# Side-chain swaps in a nanobody against Cmr5

The target is the CRISPR type III-B/RAMP module-associated protein Cmr5 from Marinobacterium.

Target sequence: MSPRKSVETASRQQTIAQQRAGFALKKVLAVTPDKETANRFKAYANSLPAMIQTNGIGQALAFAKMKGNGRGPEASAWLALYKAVSEWLTTGERGIWPAQQDVMEAIVAGDQYQYQRAHAEAQALLSWIKQFARAEIAGDSHE

Starting nanobody, numbered sequentially along the chain: QVQLQESGGGLVQPGGSLRLSCAASGTIASDAILGWYRQAPGKERELVASIIGGDITVYAESVEGRFTISRDNVKNTLYLQMNSLKPEDTAMYYCRDQYGGSWGQGTQVTVSS

Co-folded model of the target and the binder:
């Protein structure tokens, strides 16, 4: 009996963990064409998980959104990172707030259960973004 | 550590097609994150396509809509179907398990008139 036909195809080959990884990689690849933005995105993706842990997801995302309102590669990188987390939490089939347009309004209005889920999902997504950014946003070895 | 062997490269005219293959020397996990990379002369190696598990695919913007990554778990082989090839696609192409970490020798793709 072919093990391929019995197990691997029965899952429909999509889990939330695989969807999260695919979403994260797509967002990382979207910033790679602009090296200055990509390098800052990589640095900020490395910092944001700790900011969420220390200050909570609401304050950390508000900071990222504020930094994203400027011009230049730092703002572009913060905005890309903010939008990635906001989209994951508010759109798509597995969004915590699928009816919301912006994560900041959802967090303010949401209950404690949704807040805890949003925190966990943001950390899981950012773990993939951080790993893919490290793998795919390499400087010219002179960063 | 799994060794990867690329094949299927060659010389093709613009607008043409090629299919690259990547055979693994051992079992690749069914949930592995696999990718095709390319490196043109004087440029850094870049990821062009990835397949996550058996069904989730991700592409660089420069190849989206033209390239298709797929995997055959029985043959333990990764494929890259490249259509509508452009001179800018000229590069050495490599496959890799993104976390298993060894590079193969690559296969040359040359797109020229």
């Amino acid at each position: 009996m072919s093990p391929r036909k019995s197990v691997e195809t029965a899952s429909r080959q999509q889990t939330i963990a695989q969807q999260r990884a695919g979403f994260a990689l797509k967002k990382v690849l979207a910033v790679t064409p602009d090296k200055e933005t990509a390098n800052r995105f990589k640095a900020y993706a490395n910092s944001l998980p700790a900011m969420i842990q220390t200050n909570g997801i609401g304050q950390a995302l508000a900071f990222a959104k504020m930094k994203g309102n400027g011009r230049g590669p730092e703002a572009s990188a913060w905005l890309a990172l903010y939008k990635a987390v906001s989209e994951w939490l508010t759109t798509g089939e597995r969004g915590i707030w699928p009816a919301q347009q912006d994560v900041m309004e959802a967090i303010v209005a949401g209950d404690q259960y949704q807040y805890q889920r949003a925190h966990a999902e943001a950390q899981a997504l950012l773990s993939w973004i951080k790993q893919f950014a490290r793998a795919e946003i390499a400087g010219d070895s002179h960063e | 550590q799994v060794q990867l062997q690329e094949s299927g490269g060659g010389l093709v005219q613009p607008g043409g097609s090629l299919r690259l293959s990547c055979a693994a020397s051992g079992t690749i996990a069914s949930d592995a994150i696999l990718g095709w990379y390319r490196q043109a002369p004087g440029k850094e190696r870049e990821l062009v396509a990835s397949i996550i598990g058996g069904d989730i695919t991700v592409y660089a913007e420069s190849v989206e809509g033209r390239f298709t990554i797929s995997r055959d778990n029985v043959k333990n082989t990764l494929y890259l179907q490249m259509n509508s090839l452009k001179p800018e696609d000229t590069a050495m192409y490599y496959c890799r398990d993104q976390y298993g970490g060894s590079w193969g020798q690559g296969t040359q793709v040359t797109v020229s008139s």

All structures and binding effects described here come from computation, not from experiments.

## Trial 1: Ser50Ile

The binder's Ser50, in CDR2, only grazes the target's Leu25. With isoleucine in its place, predicted binding is much weaker than for the starting design, which remains the running best. The variant has no reliable placement on the target. Perhaps a larger, branched side chain cannot fit where serine sits.

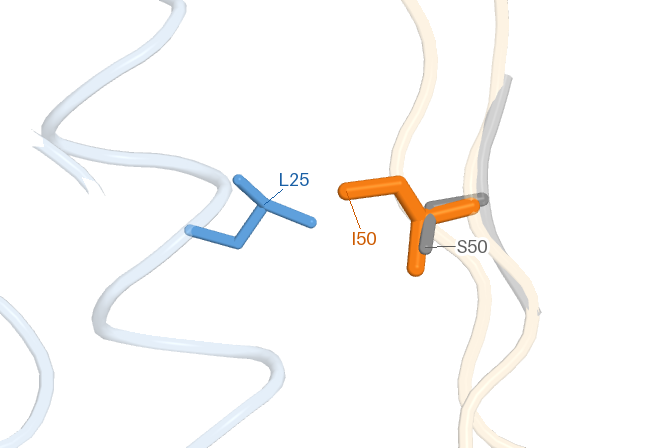
Ser50Ile overlaid on the earlier pose near Leu25, with the old side chain gray, the new one orange and target residues blue. Throughout, dashed lines are the polar contacts of just the one model drawn; the text follows the consensus of the predictions, so the two can differ.

## Trial 2: Gly54Gln, Asp55Lys and Tyr59Phe

In the binder's CDR2, Gly54 and Asp55 make no lasting target contact, while Tyr59 brushes the target's Leu29. Together the swaps make predicted binding far weaker, and no dependable pose emerges. Losing a flexible glycine or reversing a charge could disturb the loop, but the effects cannot be separated.

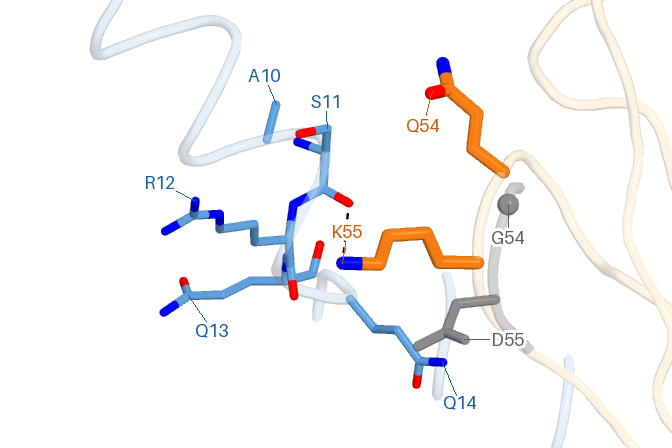
Gly54Gln and Asp55Lys, with target residues Ala10 through Gln14.

## Trial 3: Gly53Ala, Gly54Leu and Asp55Asn

The binder's Gly53 lightly touches the target's Gln18, and its neighbors Gly54 and Asp55 have no steady partner. Replacing all three leaves predicted binding much weaker and the pose uncertain. Glycine allows backbone angles that other residues resist, so the CDR2 turn may be strained, although losing the aspartate could also be responsible.

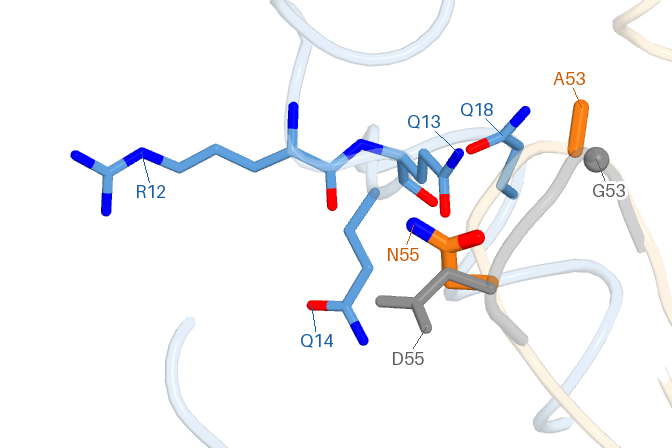
Gly53Ala and Asp55Asn overlaid on the earlier pose, near target Arg12, Gln13, Gln14 and Gln18.

## Trial 4: Ile56Thr

Ile56 in the binder's CDR2 rests against the target's Gln18 and Gln19. Predicted binding is about the same with threonine, and the running best keeps isoleucine. Thr56 trades that packing for a hydrogen bond to the target's Gln14. This glutamine-rich patch seems to accept either a nonpolar surface or a hydroxyl group.

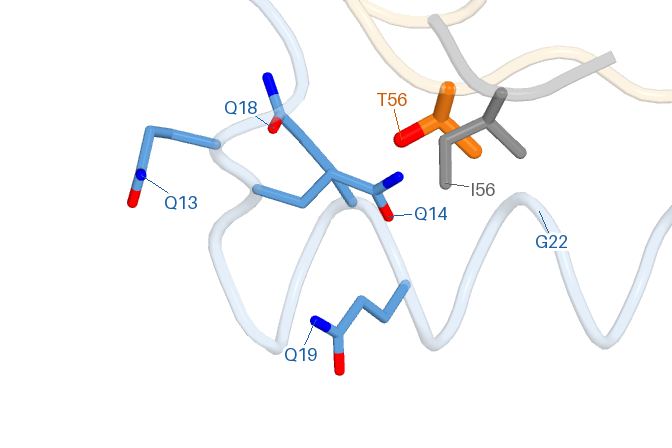
Ile56Thr with target residues including Gln14, Gln18 and Gln19.

## Trial 5: Ile52Val

The binder's Ile52, also in CDR2, lies against Gln18 and Ala21 on a target helix. Valine is just one carbon smaller, yet predicted binding is far weaker, with no trustworthy pose. That carbon may be needed to fill the space beside the target's small alanine.

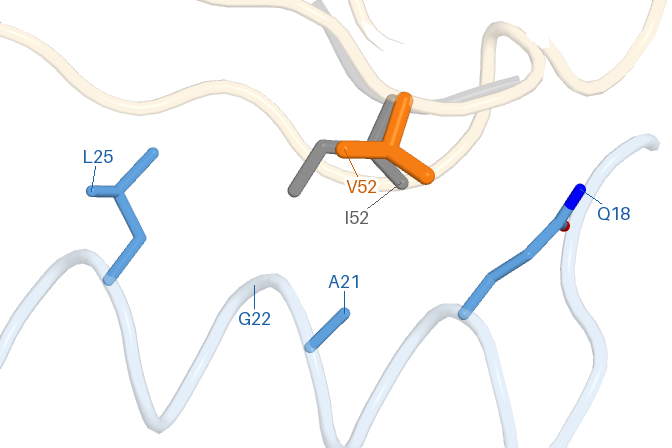
Ile52Val overlaid on the earlier pose, with target Gln18, Ala21, Gly22 and Leu25.

## Trial 6: Asp55Thr, Ile56Leu and Val58Glu

Of these binder residues, Asp55 has no steady contact, Ile56 meets the target's Gln18 and Gln19, and Val58 nestles against its Gly22, Leu25 and Lys26. Predicted binding comes out much weaker, and the complex cannot be placed reliably. Glutamate might pair with Lys26, but burying its charge against glycine and leucine would probably be costly. The other swaps may contribute too.

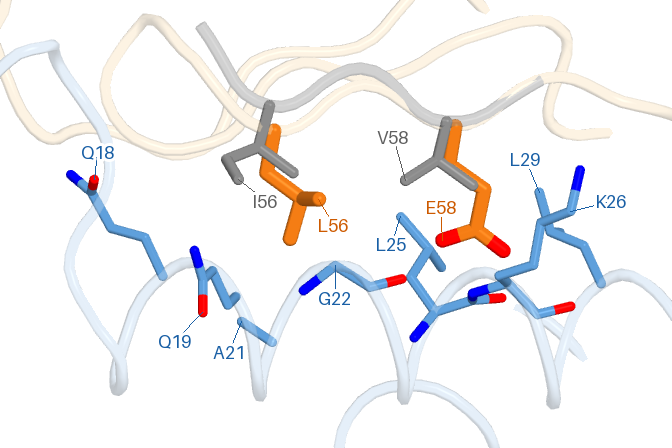
Ile56Leu and Val58Glu overlaid on the earlier pose, along the target helix from Gln18 to Leu29.

## Trial 7: Ser30Phe, Ile52Leu and Tyr59Trp

The binder's Ser30, in CDR1, has no regular target partner, Ile52 contacts the target's Gln18 and Ala21, and Tyr59 skims its Leu29. This combination has far weaker predicted binding and no settled pose. Leucine matches isoleucine in size but branches differently, which might spoil a close fit. The new aromatic rings could equally be at fault.

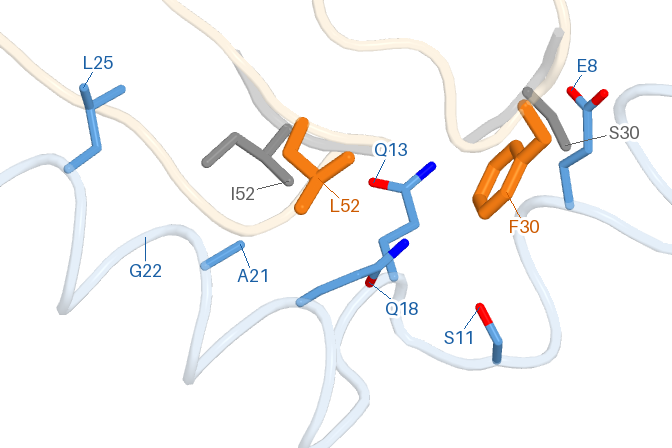
Ser30Phe and Ile52Leu overlaid on the earlier pose, with target residues including Ser11, Gln18 and Ala21.

## Trial 8: Ser30Asp, Ile33Gly and Ile56Leu

Ile33 in the binder's CDR1 leans on the target's Trp128 and Phe132. Binder Ser30 makes no steady contact, and Ile56 lies on the target's Gln18 and Gln19. After the swaps, predicted binding is much weaker and the placement unclear. Stripping a hydrophobic side chain away from the aromatic pair is a plausible cause, though it is not tested alone.

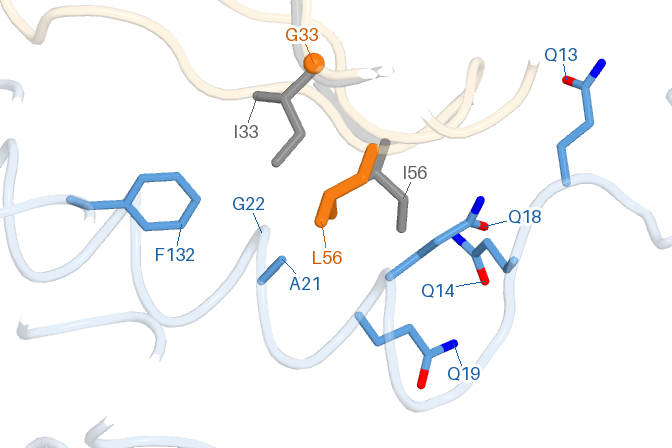
Ile33Gly and Ile56Leu overlaid on the earlier pose, with target residues including Gln18, Gln19 and Phe132.

## Trial 9: Asp55Gln

The binder's Asp55 holds no steady contact with the target. Glutamine here is enough to make predicted binding far weaker, leaving no credible pose. Contacts do not explain this. Aspartate may stabilize the CDR2 turn, or its charge may matter at a distance. Losing it could also account for trials 2, 3 and 6.

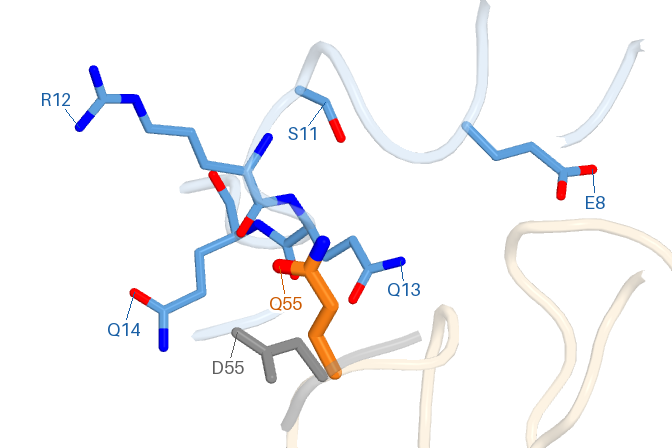
Asp55Gln overlaid on the earlier pose, near target Glu8 and Ser11 through Gln14.

## Trial 10: Tyr99Leu

Tyr99, in the binder's CDR3, makes only glancing contact with the target's Trp128. Leucine makes predicted binding stronger, and this variant becomes the running best. Leu99 settles against both Trp128 and Phe132 of the target. A compact, nonpolar side chain probably fits these rings better than a long, flat tyrosine does.

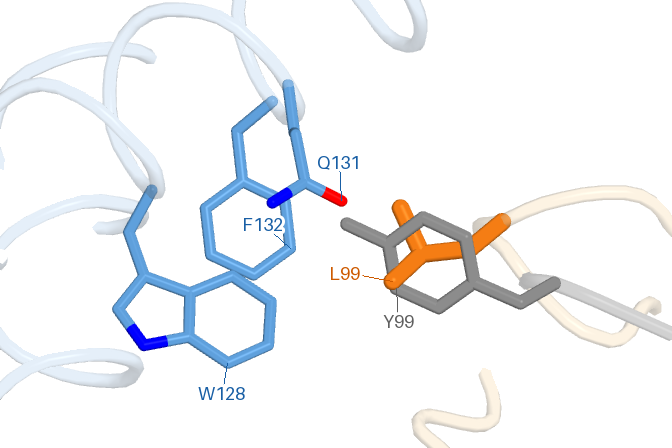
Tyr99Leu with target Trp128, Gln131 and Phe132.

## Trial 11: Asp55Glu, Tyr59Trp and Gln98Phe

In the running best, which now carries Leu99, CDR3's Gln98 hydrogen-bonds to the target's Glu136. Binder Asp55 has no steady partner, and Tyr59 grazes the target's Leu29. Predicted binding is much weaker for this variant, whose pose is unresolved. Glutamate keeps the charge at position 55 but lengthens the side chain, which may matter, as may crowding by either bulky ring.

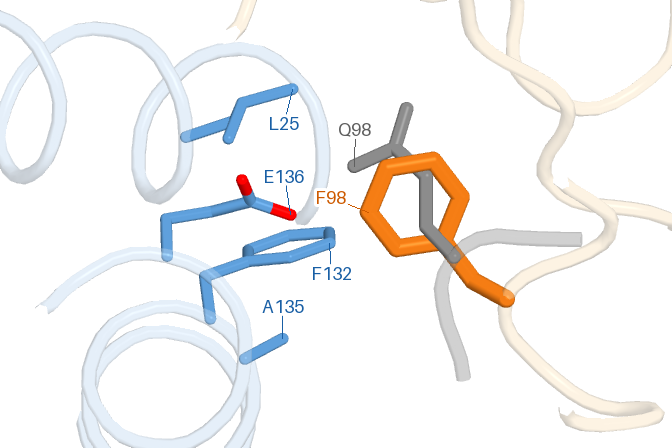
Gln98Phe overlaid on the earlier pose, with target Leu25, Phe132, Ala135 and Glu136.

## Trial 12: Tyr59Leu

The binder's Tyr59 just reaches the target's Leu29. Swapping it for leucine leaves predicted binding essentially unchanged, so tyrosine stays. Leu59 makes no steady target contact, suggesting that the original light touch contributes little.

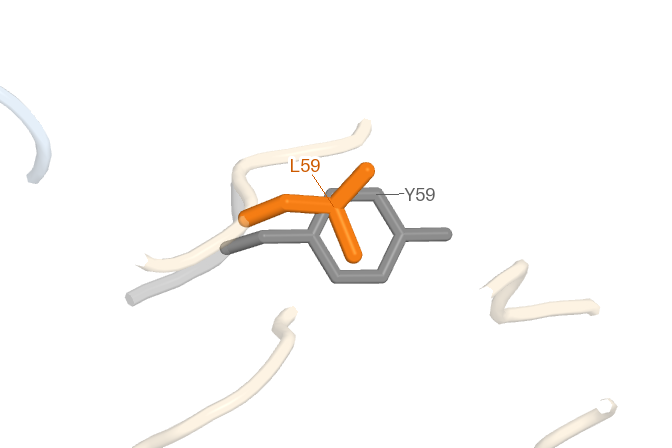
Tyr59Leu, with no target residue near enough to draw.

## Trial 13: Ala29Pro

Ala29 in the binder's CDR1 has no lasting contact with the target. With proline, predicted binding is about level with the running best, and the swap is not adopted. Pro29 also lacks a target partner, and the loop apparently tolerates its rigid ring.

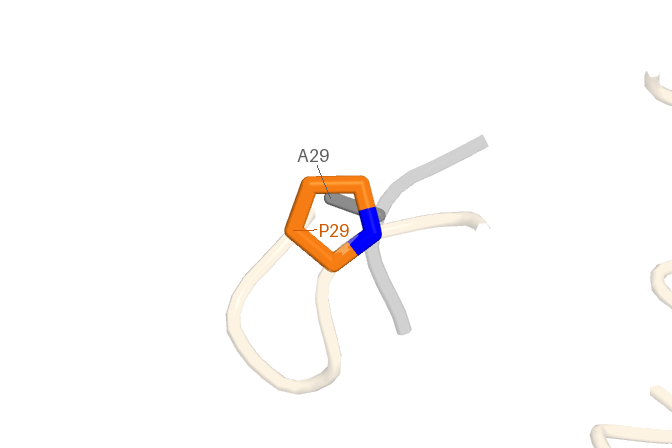
Ala29Pro, with no target residue close enough to show.

## Trial 14: Gly53Thr, Val58Thr and Gln98Asp

The binder's Gly53 brushes the target's Gln18, Val58 sits on its Gly22, Leu25 and Lys26, and Gln98 hydrogen-bonds to its Glu136. The result is far weaker predicted binding, without a convincing pose. Each swap offers a possible reason: threonine could strain the turn at 53 or put a hydroxyl in a nonpolar spot at 58, and Asp98 could repel Glu136.

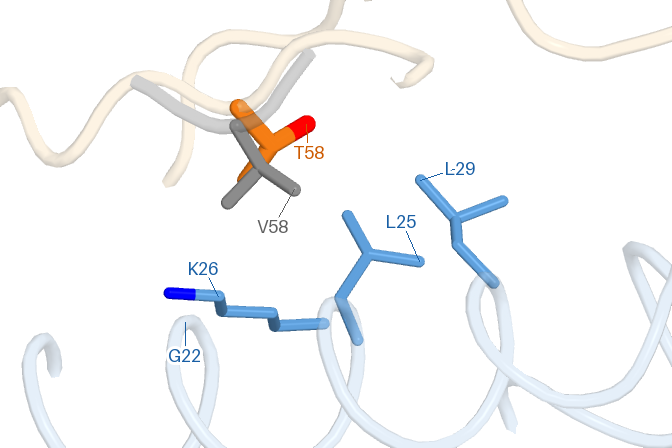
Val58Thr overlaid on the earlier pose, with target Gly22, Leu25, Lys26 and Leu29.

## Trial 15: Ile52Val, Ile56Thr and Val58Gln

These binder residues line one target helix, with Ile52 on Gln18 and Ala21, Ile56 on Gln18 and Gln19, and Val58 on Gly22, Leu25 and Lys26. Changing them together makes predicted binding much weaker, and the pose is again in doubt. Ile52Val did as much alone, while Ile56Thr was neutral, so little can be concluded about Val58Gln.

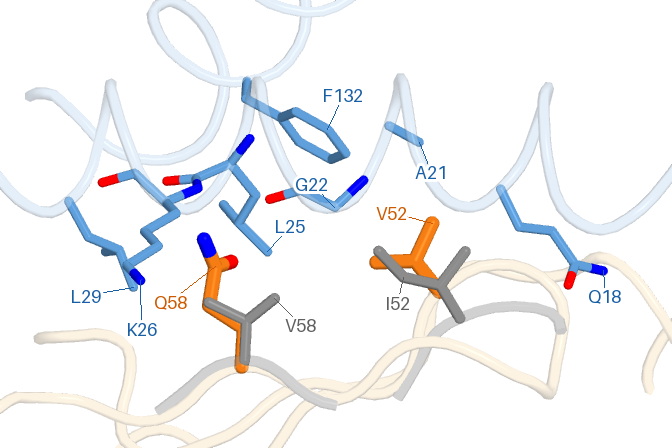
Ile52Val and Val58Gln overlaid on the earlier pose, with target residues including Ala21, Gly22, Leu25 and Lys26.

## Trial 16: Ala29Pro, Gly54Leu and Gln98Met

Neither Ala29 nor Gly54 of the binder steadily touches the target, while Gln98 hydrogen-bonds to the target's Glu136. Predicted binding is stronger, and all three swaps join Leu99 in the running best. Pro29 and Leu54 have no steady partners, but Met98 exchanges the hydrogen bond for packing against the target's Leu25 and Phe132. A flexible, nonpolar side chain between those residues is a likely source of the gain, although no trial isolates it.

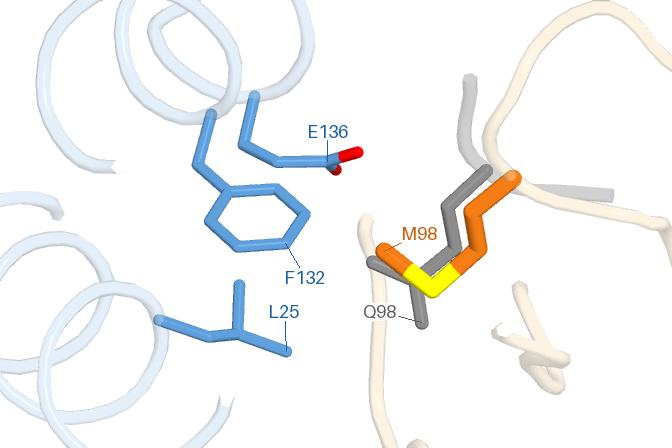
Gln98Met with target Leu25, Phe132 and Glu136.

## The final design and what the target favors

The best design overall carries Ala29Pro, Gly54Leu, Gln98Met and Tyr99Leu. Its predicted binding is far stronger than the starting design's, and its modelled interface is moderately confident.

Final sequence: QVQLQESGGGLVQPGGSLRLSCAASGTIPSDAILGWYRQAPGKERELVASIIGLDITVYAESVEGRFTISRDNVKNTLYLQMNSLKPEDTAMYYCRDMLGGSWGQGTQVTVSS

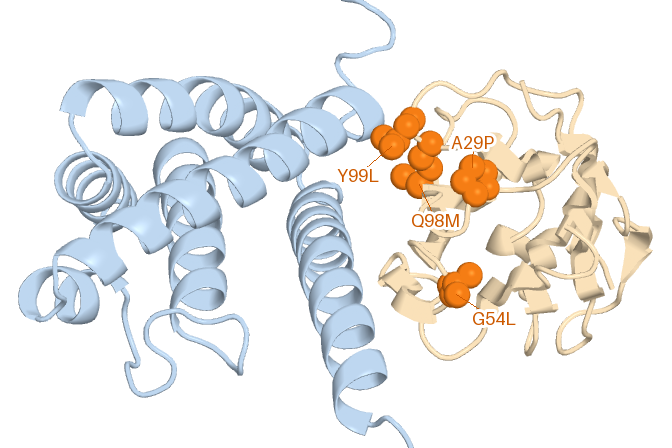
The final complex, with the target pale blue, the binder pale orange and the changed side chains as orange spheres.

The predictions favor nonpolar, non-aromatic side chains against the target's Leu25, Trp128 and Phe132. In the final binder, Ile33 contacts both rings, Met98 spans Leu25 and Phe132, and Leu99 now rests on Trp128 alone. Framework Leu47 covers the target's Leu25, Leu29 and Glu136, and Tyr37 hydrogen-bonds to Glu136, though neither binder residue was varied.

Along the target helix from Gln18 to Lys26, the predictions favor compact, branched side chains: binder Ile52 against Gln18 and Ala21, and Val58 against Gly22, Leu25 and Lys26. Binder position 56 accepts isoleucine or threonine, and positions 29, 54 and 59 each tolerate at least one substitute.

The clearest swaps to avoid are Ser50Ile, Ile52Val and Asp55Gln, each of which sharply weakens predicted binding by itself. The predictions also disfavor replacing the binder's Ile33 or Gly53, making position 58 polar, and putting aspartate or phenylalanine at 98, but that evidence comes only from combined swaps.